The target was a DinB-like domain-containing protein from Chloroflexota. Its binding site was largely helical, with flanking loops, and mixed aromatic side chains with charged and polar ones.

Target sequence: MSRIDFVTGAPEKYAHLVEALATVATRLRATVEGKRDAELRREPEGAWSAHHVLAHMAVFAQRNGVFIHQMGTMSDPERLPFDEEVETKTWMGKPAASLIDMIEEEIGRTVAFLSHTPDASWGRPGKIRGARRSLRQQVESHGNHMAEHIEQIRTVLATK

Starting binder, a 126-residue nanobody: QVQLVESGGGLVQAGDSLRLSCAASGRGFRSYSMAWFRQAPGKEREFVAAISWNGRSTYYADSVRGRFTISKDNAKNTVNLRMNSLKSEDTAIYYCAALLFFSGSGFDDYDGETYWGQGTQVTVSS

The two are predicted to dock like this:
Amino acid sequence: MSRIDFVTGAPEKYAHLVEALATVATRLRATVEGKRDAELRREPEGAWSAHHVLAHMAVFAQRNGVFIHQMGTMSDPERLPFDEEVETKTWMGKPAASLIDMIEEEIGRTVAFLSHTPDASWGRPGKIRGARRSLRQQVESHGNHMAEHIEQIRTVLATK
Amino acid sequence: QVQLVESGGGLVQAGDSLRLSCAASGRGFRSYSMAWFRQAPGKEREFVAAISWNGRSTYYADSVRGRFTISKDNAKNTVNLRMNSLKSEDTAIYYCAALLFFSGSGFDDYDGETYWGQGTQVTVSS
């Protein structure tokens, strides 16, 4: 298949952006490996717990995944506002393993979509509250978002 | 949940320096990226500067790069904006913001994921 691109052939120009997303779930599982639920829920002074960060990541894996798909398939879509704090609190009711499974599923859908996205589509526009960005910019932002939160989790779990 | 209070605004002359401070209270300060925005009369609110949650990355609007410096003090729960070589164009209300994420190459949505202070006035006279 000429479109088996997840090794080298996601358009070479954008392959690193897709790879950044594709590794998120594996990196999360490695980061929380061997940690008990109480350790994941501990809130060091002034910081979210690892569990809280996971719930936040799950919300955005879903919301940005949907928006990325819309940007690739619709004309200049807008990501509608939502109450992130309320959604994160709702997801905090789930175990960490369930949150990571959700993140893997949502990001897996996004990666599969992007792996078949032609080069020309990476310039397609979309808006968040009127601020326009390209699909490339949104995918890069999504990957950076996940990576920063993985580092947050590592920091929280290392903090006494 | 985080509450932000800006201070340090005032009336200064062109060429002067000024330091804004933003004190944060509430849970989770160390987990937020922090930013300054400003709004001049009759204009839309615009990005000024941001610093990542761990302090390792900073970002600046082109109009202030080289003149303004953002810093974050996680021990004091504050974020600061040092403003050098002020111009009349810098006159605005400056807002501190706590952001769930800021990517530097583009912005995630500010409204549903952003906590705002009430602002501090900076006026630069020639």

Numbering runs sequentially along each chain and follows no antibody scheme. All structures and effects were computed, and none was measured experimentally.

The starting nanobody, the initial lead, laid CDR1 against the target loop from Glu43 to Trp48 and CDR2 against the helix carrying Gln152, while CDR3 reached toward target His56 and His145.

Round 1 introduced F101Y/S103H/E113W in CDR3. Phe101 had packed against target Ser141, Asn144 and His145, Ser103 had grazed the same helix, and Glu113 had rested on target Glu84. Predicted binding suffered badly. No reliable pose emerged, so crowding by the larger side chains was only a guess.

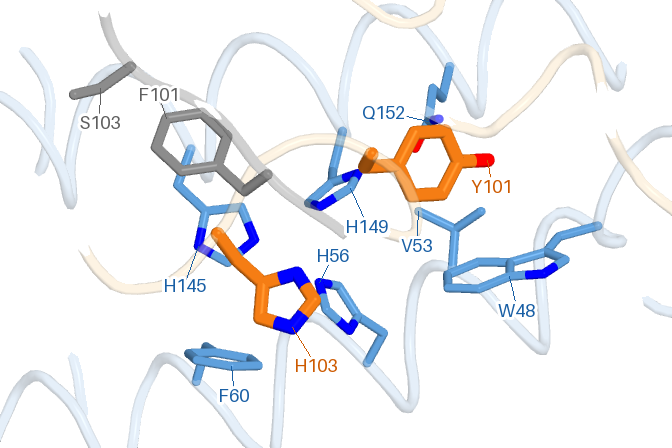
F101Y and S103H overlaid on the earlier pose near target His56, Phe60 and His145, with old side chains gray, new ones orange and target residues blue. The close-ups each come from a single predicted structure, whose polar contacts are dashed; a bond that most other predictions lack is treated as absent in the text.

Round 2 tried R27L/S33R/F107K. Arg27 in CDR1 had formed a salt bridge with target Glu43, Ser33 had brushed target Glu148, and Phe107 had no stable contact. In this model, the changes appeared to leave the binder much worse at binding. Its placement became uncertain. Leucine cannot form a salt bridge, although either added positive charge could also have mattered.

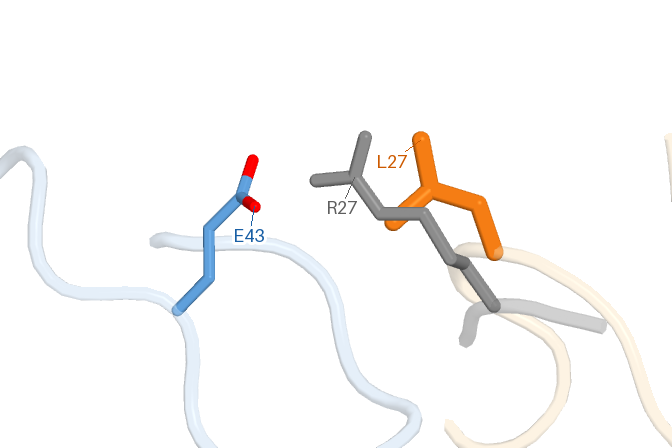
R27L beside target Glu43.

In round 3, S33W/W53T/F102K replaced Trp53 in CDR2, which had lain against target Glu151, Gln152 and Thr155, and two residues at the fringe of target Glu148. Per the model, this probably lowered affinity sharply. The complex could not be modelled with confidence. Threonine offers little of tryptophan's broad surface, so lost helix packing was one plausible cause.

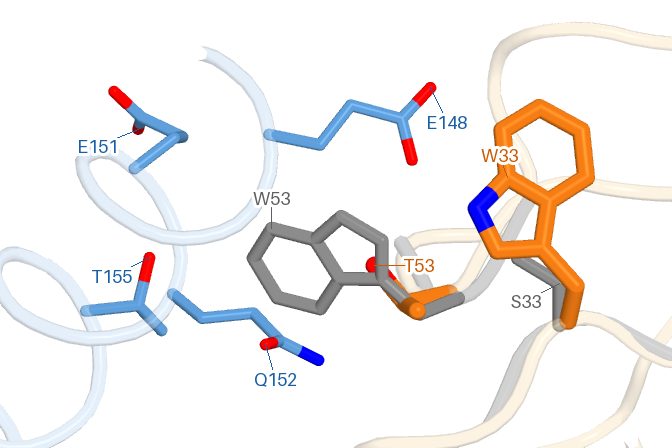
W53T and S33W overlaid on the earlier pose, with target Glu148, Glu151, Gln152 and Thr155.

Round 4 made F29Q/R30Y/Y32F/L100N. Phe29 and Arg30 had hydrogen-bonded, backbone to backbone, with target Gly46. Tyr32 and Leu100 had both leaned on target Trp48, with Leu100 also reaching target His56 and Glu84. Computed binding declined, and no dependable pose remained. Polar asparagine may have suited those aromatic rings less well than leucine.

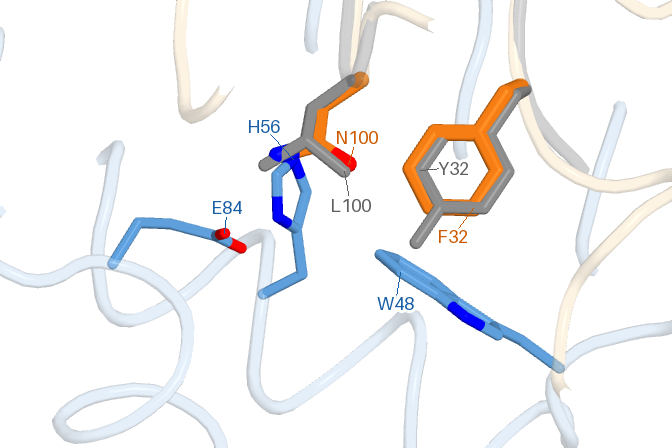
L100N and Y32F near target Trp48, His56 and Glu84.

Round 5 combined F29Q/S31E/F101T. Besides removing the phenylalanines at the target's Gly46 loop and His145 helix, it replaced Ser31, which had hydrogen-bonded to the backbone of target Trp48 and, through its own backbone, to target Gln152. The modelled binder came out far weaker, with no trustworthy pose. A small hydroxyl can nestle against a backbone where glutamate may not fit.

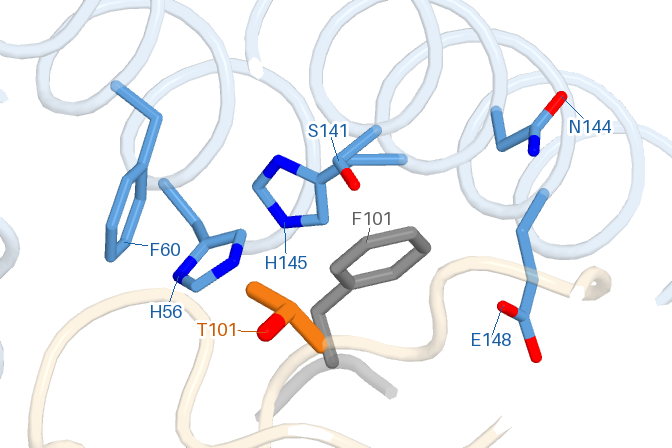
F101T among target His56, Phe60, Ser141, Asn144, His145 and Glu148.

Round 6 tested R30K/S31Y/S103K, changing the CDR1 pair that had held target Gly46 and Trp48, and the serine near target Asn144. Affinity was predicted to drop steeply. The pose was again unresolved. Tyrosine may have been too bulky for Ser31's place, though the lysines could not be ruled out.

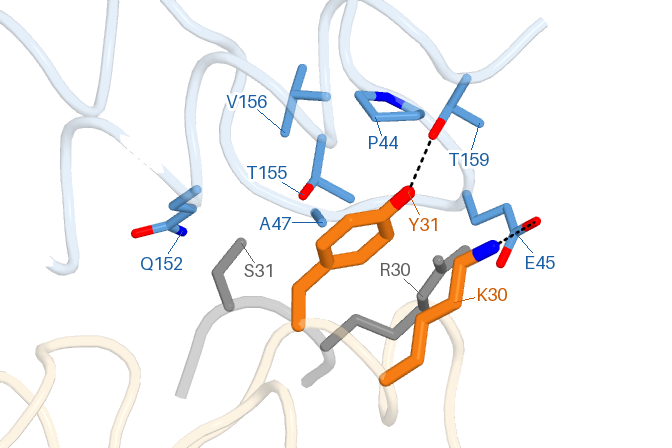
S31Y and R30K near target Glu45, Ala47, Gln152 and Thr155.

Round 7 introduced S57N/S103D. Ser57 in CDR2 had made no lasting contact, and Ser103 had only skimmed target Ser141 and Asn144. Predicted binding improved, and this variant became the current lead. Asn57 stayed clear of the target, while Asp103 packed against target Asn144. A short polar side chain plausibly suited that polar surface, but the two substitutions were not tested separately. The binder's Glu113 also came close to target Glu85, a potentially repulsive pairing.

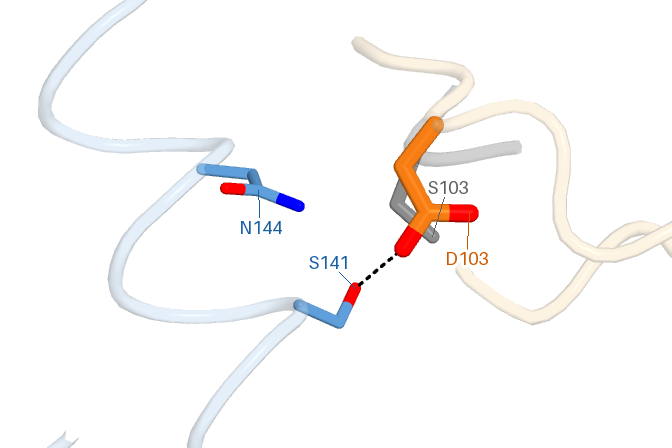
S103D beside target Ser141 and Asn144.

Round 8 applied W53D/Y110T/Y115R to that lead. Trp53 had added a hydrogen bond with target Glu148 to its helix packing, Tyr110 had contacted target Phe60 and Ser141, and Tyr115 had grazed target Glu85. In this model, the variant appeared much worse at binding and had no well-defined pose. Aspartate at 53 would have surrendered packing surface and faced the target's glutamates, a possible contributor.

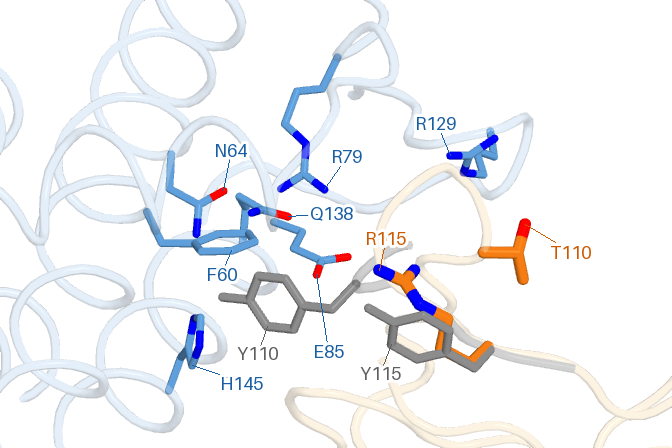
Y110T and Y115R overlaid on the earlier pose, near target Phe60, Arg79, Glu85 and Arg129.

Round 9 made G28I/D103N/D111W. Gly28 had lightly touched the target's Gly46 loop, Asp103 had packed against target Asn144, and Asp111 had formed a salt bridge with target Arg79. Per the model, affinity probably fell a long way. Trp111 found target Phe60, Asn64 and Ser141, but Ile28 made no stable contact, Asn103 kept only a faint one, and Ser31 lost its bond to target Gln152. The new packing apparently could not repay the lost polar interactions.

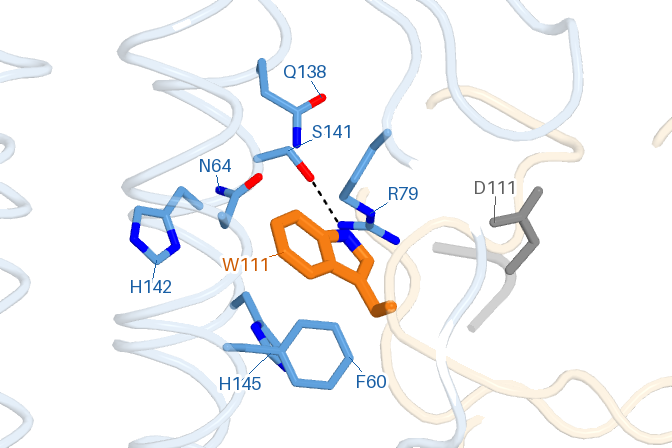
D111W with the old binder overlaid on the new pose, near target Phe60, Asn64, Arg79 and Ser141.

Round 10 tried F29L/F101H/D103E. Phe29 had bonded to the backbone of target Gly46, Phe101 had covered target Asn144, His145 and Glu148, and Asp103 had adjoined target Asn144. Computed binding suffered heavily. No credible pose was available to explain it, though histidine's polarity or glutamate's extra length might have fitted poorly.

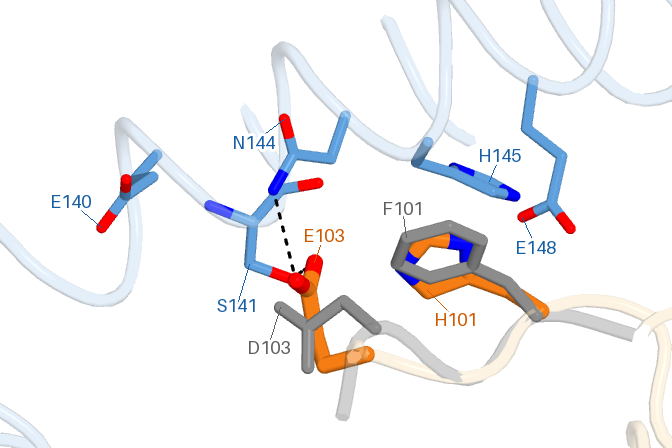
F101H and D103E along target Glu140, Ser141, Asn144, His145 and Glu148.

In round 11, S31L/W53Y/Y115K altered the serine bonded to target Trp48, the tryptophan on the target's Gln152 helix and the tyrosine near target Glu85. The binder appeared far less able to bind in the model, and its position was uncertain. Leucine lacks serine's hydroxyl and needs more room, consistent with position 31 being a tight polar spot.

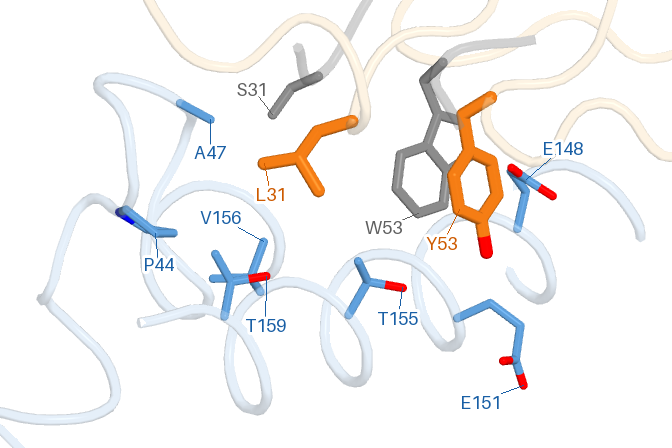
W53Y and S31L near target Ala47, Glu148, Glu151 and Thr155.

Round 12 paired R30Y/Y110N. Arg30 had packed against target Gly46 and Ala47 and hydrogen-bonded to the backbones of target Glu45 and Gly46. Tyr110 had rested on target Phe60 and bonded to target Ser141. Predicted affinity went down. Tyr30 kept all but the Glu45 bond, while Asn110 made only glancing contacts. A salt bridge gained between the binder's Asp109 and target Arg129 seemingly did not compensate.

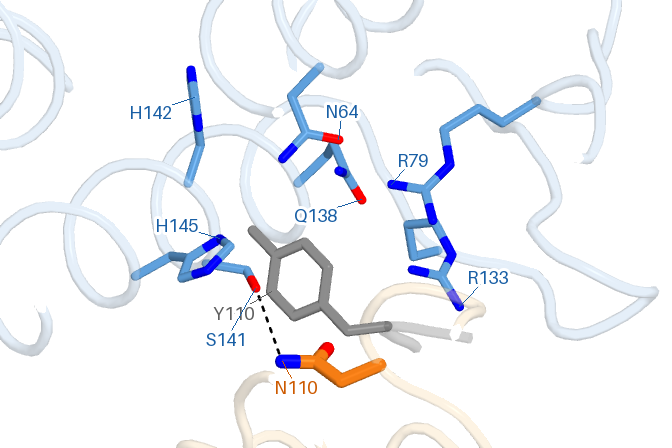
Y110N near target Arg133, Gln138, Ser141 and His145.

Round 13 introduced R27V/R30M/D111L/Y115E. Arg27 and Asp111 had formed salt bridges with target Glu43 and Arg79 respectively, Arg30 had gripped the target's Gly46 loop, and Tyr115 had brushed target Glu85. Modelled binding weakened. Only Met30 among the new residues kept a stable contact, with target Gly46. Phe29 lost its backbone bond, and Leu100 left target Trp48. Nonpolar side chains could not replace the charge pairs, which may have loosened neighbouring contacts too.

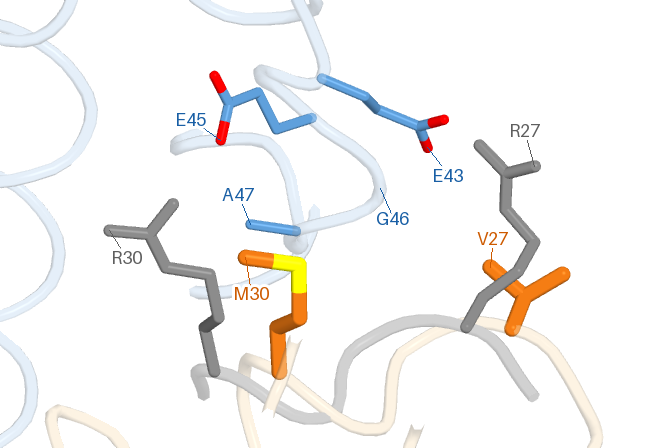
R30M and R27V beside target Glu43, Glu45, Gly46 and Ala47.

Round 14 tested S31D/D109P. Ser31 had linked target Trp48 and Gln152, and Asp109 had formed a salt bridge with target Arg133. In this model, the pair appeared to leave the binder much worse off, without a convincing pose. Aspartate cannot normally donate serine's hydrogen bond to a backbone carbonyl, and proline carries no charge, so either change could have contributed.

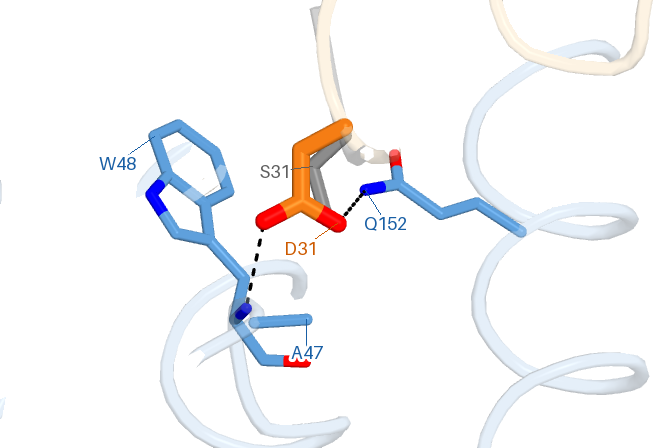
S31D near target Ala47, Trp48 and Gln152.

Round 15 made L99I/F101W/Y110P/E113K, all in CDR3. Leu99 had no stable contact, Phe101 had lain along the target's His145 helix, Tyr110 had touched target Phe60 and Ser141, and Glu113 had sat near target Asp83, Glu84 and Glu85. Per the model, this probably boosted affinity, and all four substitutions entered the current lead.

Ile99 remained out of contact, Trp101 packed against target Ser141 and His145, Pro110 against target Ile128 and Arg129, and Lys113 against target Glu85. The binder's Asp109 now covered target Phe60, and Phe29 and Phe107 gained packing too. Relief of charge repulsion and a reshaped loop were both plausible reasons. Tyr110's contacts were evidently dispensable in this setting.

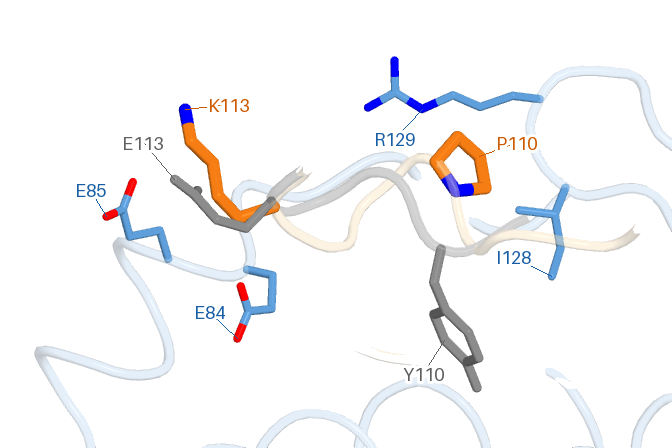
Y110P and E113K with the old binder overlaid on the new pose, beside target Glu84, Glu85, Ile128 and Arg129.

Round 16 applied W101L/S105D/D108Y to the new lead. Trp101 had packed against target Ser141 and His145, Ser105 had skimmed target Arg133, and Asp108 had no lasting contact. Computed binding improved, making this the current lead. Leu101 settled against target His56, Phe60 and His145, while Asp105 and Tyr108 made no stable contact and Phe107 left target Ile128. A compact hydrophobic side chain may have fitted better among those rings, although indirect effects of the other substitutions remained possible.

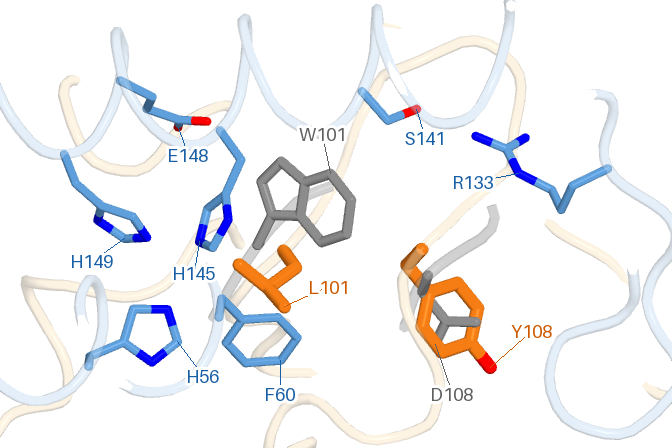
W101L and D108Y with target His56, Phe60, Arg133 and His145.

Round 17 tried D109N/D111N/G112D. Asp109 had contacted target Phe60 and paired with target Arg79. Asp111 had formed salt bridges with target Arg79 and Arg129 and packed against target Pro81 and Phe82, while Gly112 had hardly touched the target. The modelled binder appeared worse at binding.

The pose shifted. Asn109 nearly lost contact, Asn111 hydrogen-bonded to target Asn64, Arg79, Gln138 and Ser141, and Asp112 bonded to target His56 and His145 but approached target Glu84. Tyr32 also left target Trp48. New hydrogen bonds apparently did not offset the lost salt bridges and added repulsion.

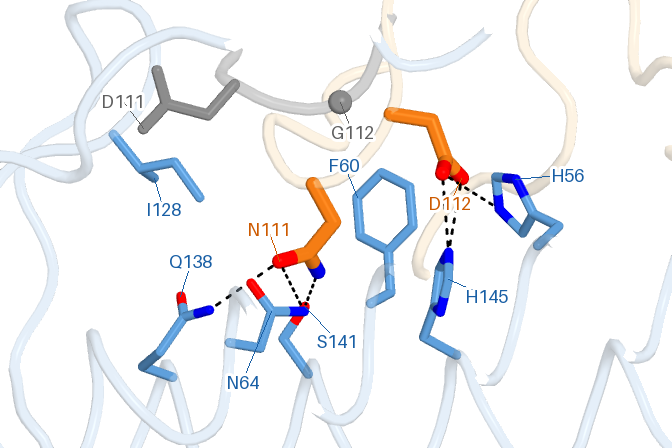
D111N and G112D with the old binder overlaid on the new pose, near target His56, Asn64, Ser141 and His145.

Round 18 paired R30K/D109S. Arg30 had held target Glu45, Gly46 and Ala47, and Asp109 had engaged target Phe60 and Arg79. Per the model, affinity probably fell sharply. Lys30 reproduced arginine's contacts, whereas Ser109 had no stable partner, and Leu101, Phe107 and Lys113 each lost an interaction. This suggested that CDR3 had lost an anchor, though neither substitution was tested alone.

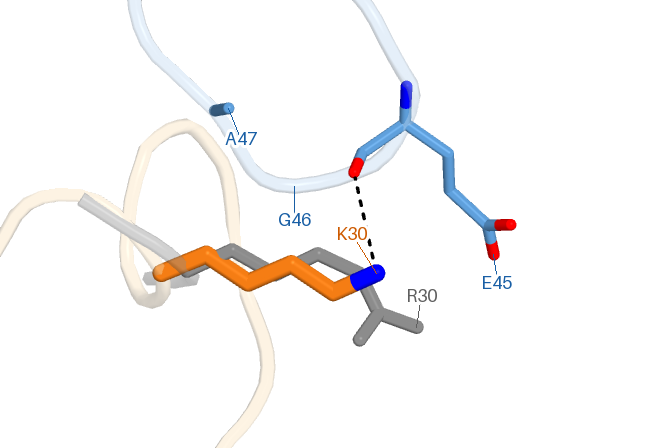
R30K beside target Glu45, Gly46 and Ala47.

The best design overall came from round 16 and carried S57N/L99I/F101L/S103D/S105D/D108Y/Y110P/E113K. It had a confidently modelled interface and was predicted to bind far better than the starting nanobody.

Final sequence: QVQLVESGGGLVQAGDSLRLSCAASGRGFRSYSMAWFRQAPGKEREFVAAISWNGRNTYYADSVRGRFTISKDNAKNTVNLRMNSLKSEDTAIYYCAAILLFDGDGFYDPDGKTYWGQGTQVTVSS

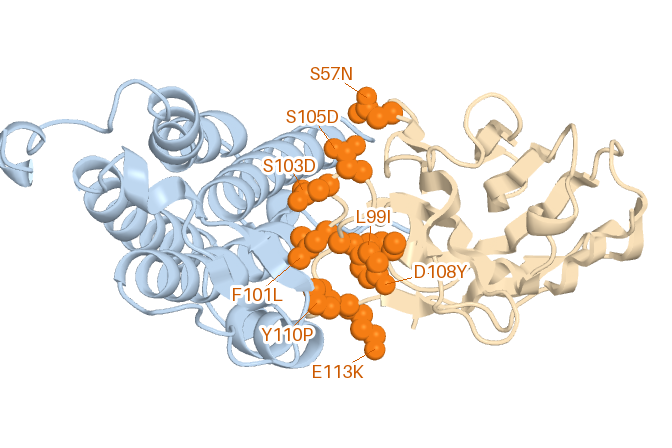
The whole final complex, with the target pale blue, the binder pale orange and side chains that differ from the start as orange spheres.

Because substitutions always came in groups, the preferences at single positions remained inferences. In CDR1 and CDR2, the predictions favored keeping the original contacts: Arg27 with target Glu43, the backbones of Phe29 and Arg30 with target Gly46, the small Ser31 and aromatic Tyr32 against target Trp48, and the broad ring of Trp53 on the target's Gln152 helix.

In CDR3, they favored leucines at 100 and 101 against target Trp48, His56, Phe60 and His145, with complementary charges around them. Asp103 paired with target Arg133, Asp109 with target Arg79, Asp111 with target Arg79 and Arg129, and Lys113 with target Glu85. Pro110 added packing against target Ile128 and Arg129.

The predictions argued against larger or charged side chains at binder position 31, smaller ones at 53, polar ones at 100 and 101, removal of the aspartates facing the target's arginines, and negative charge beside target Glu84 and Glu85.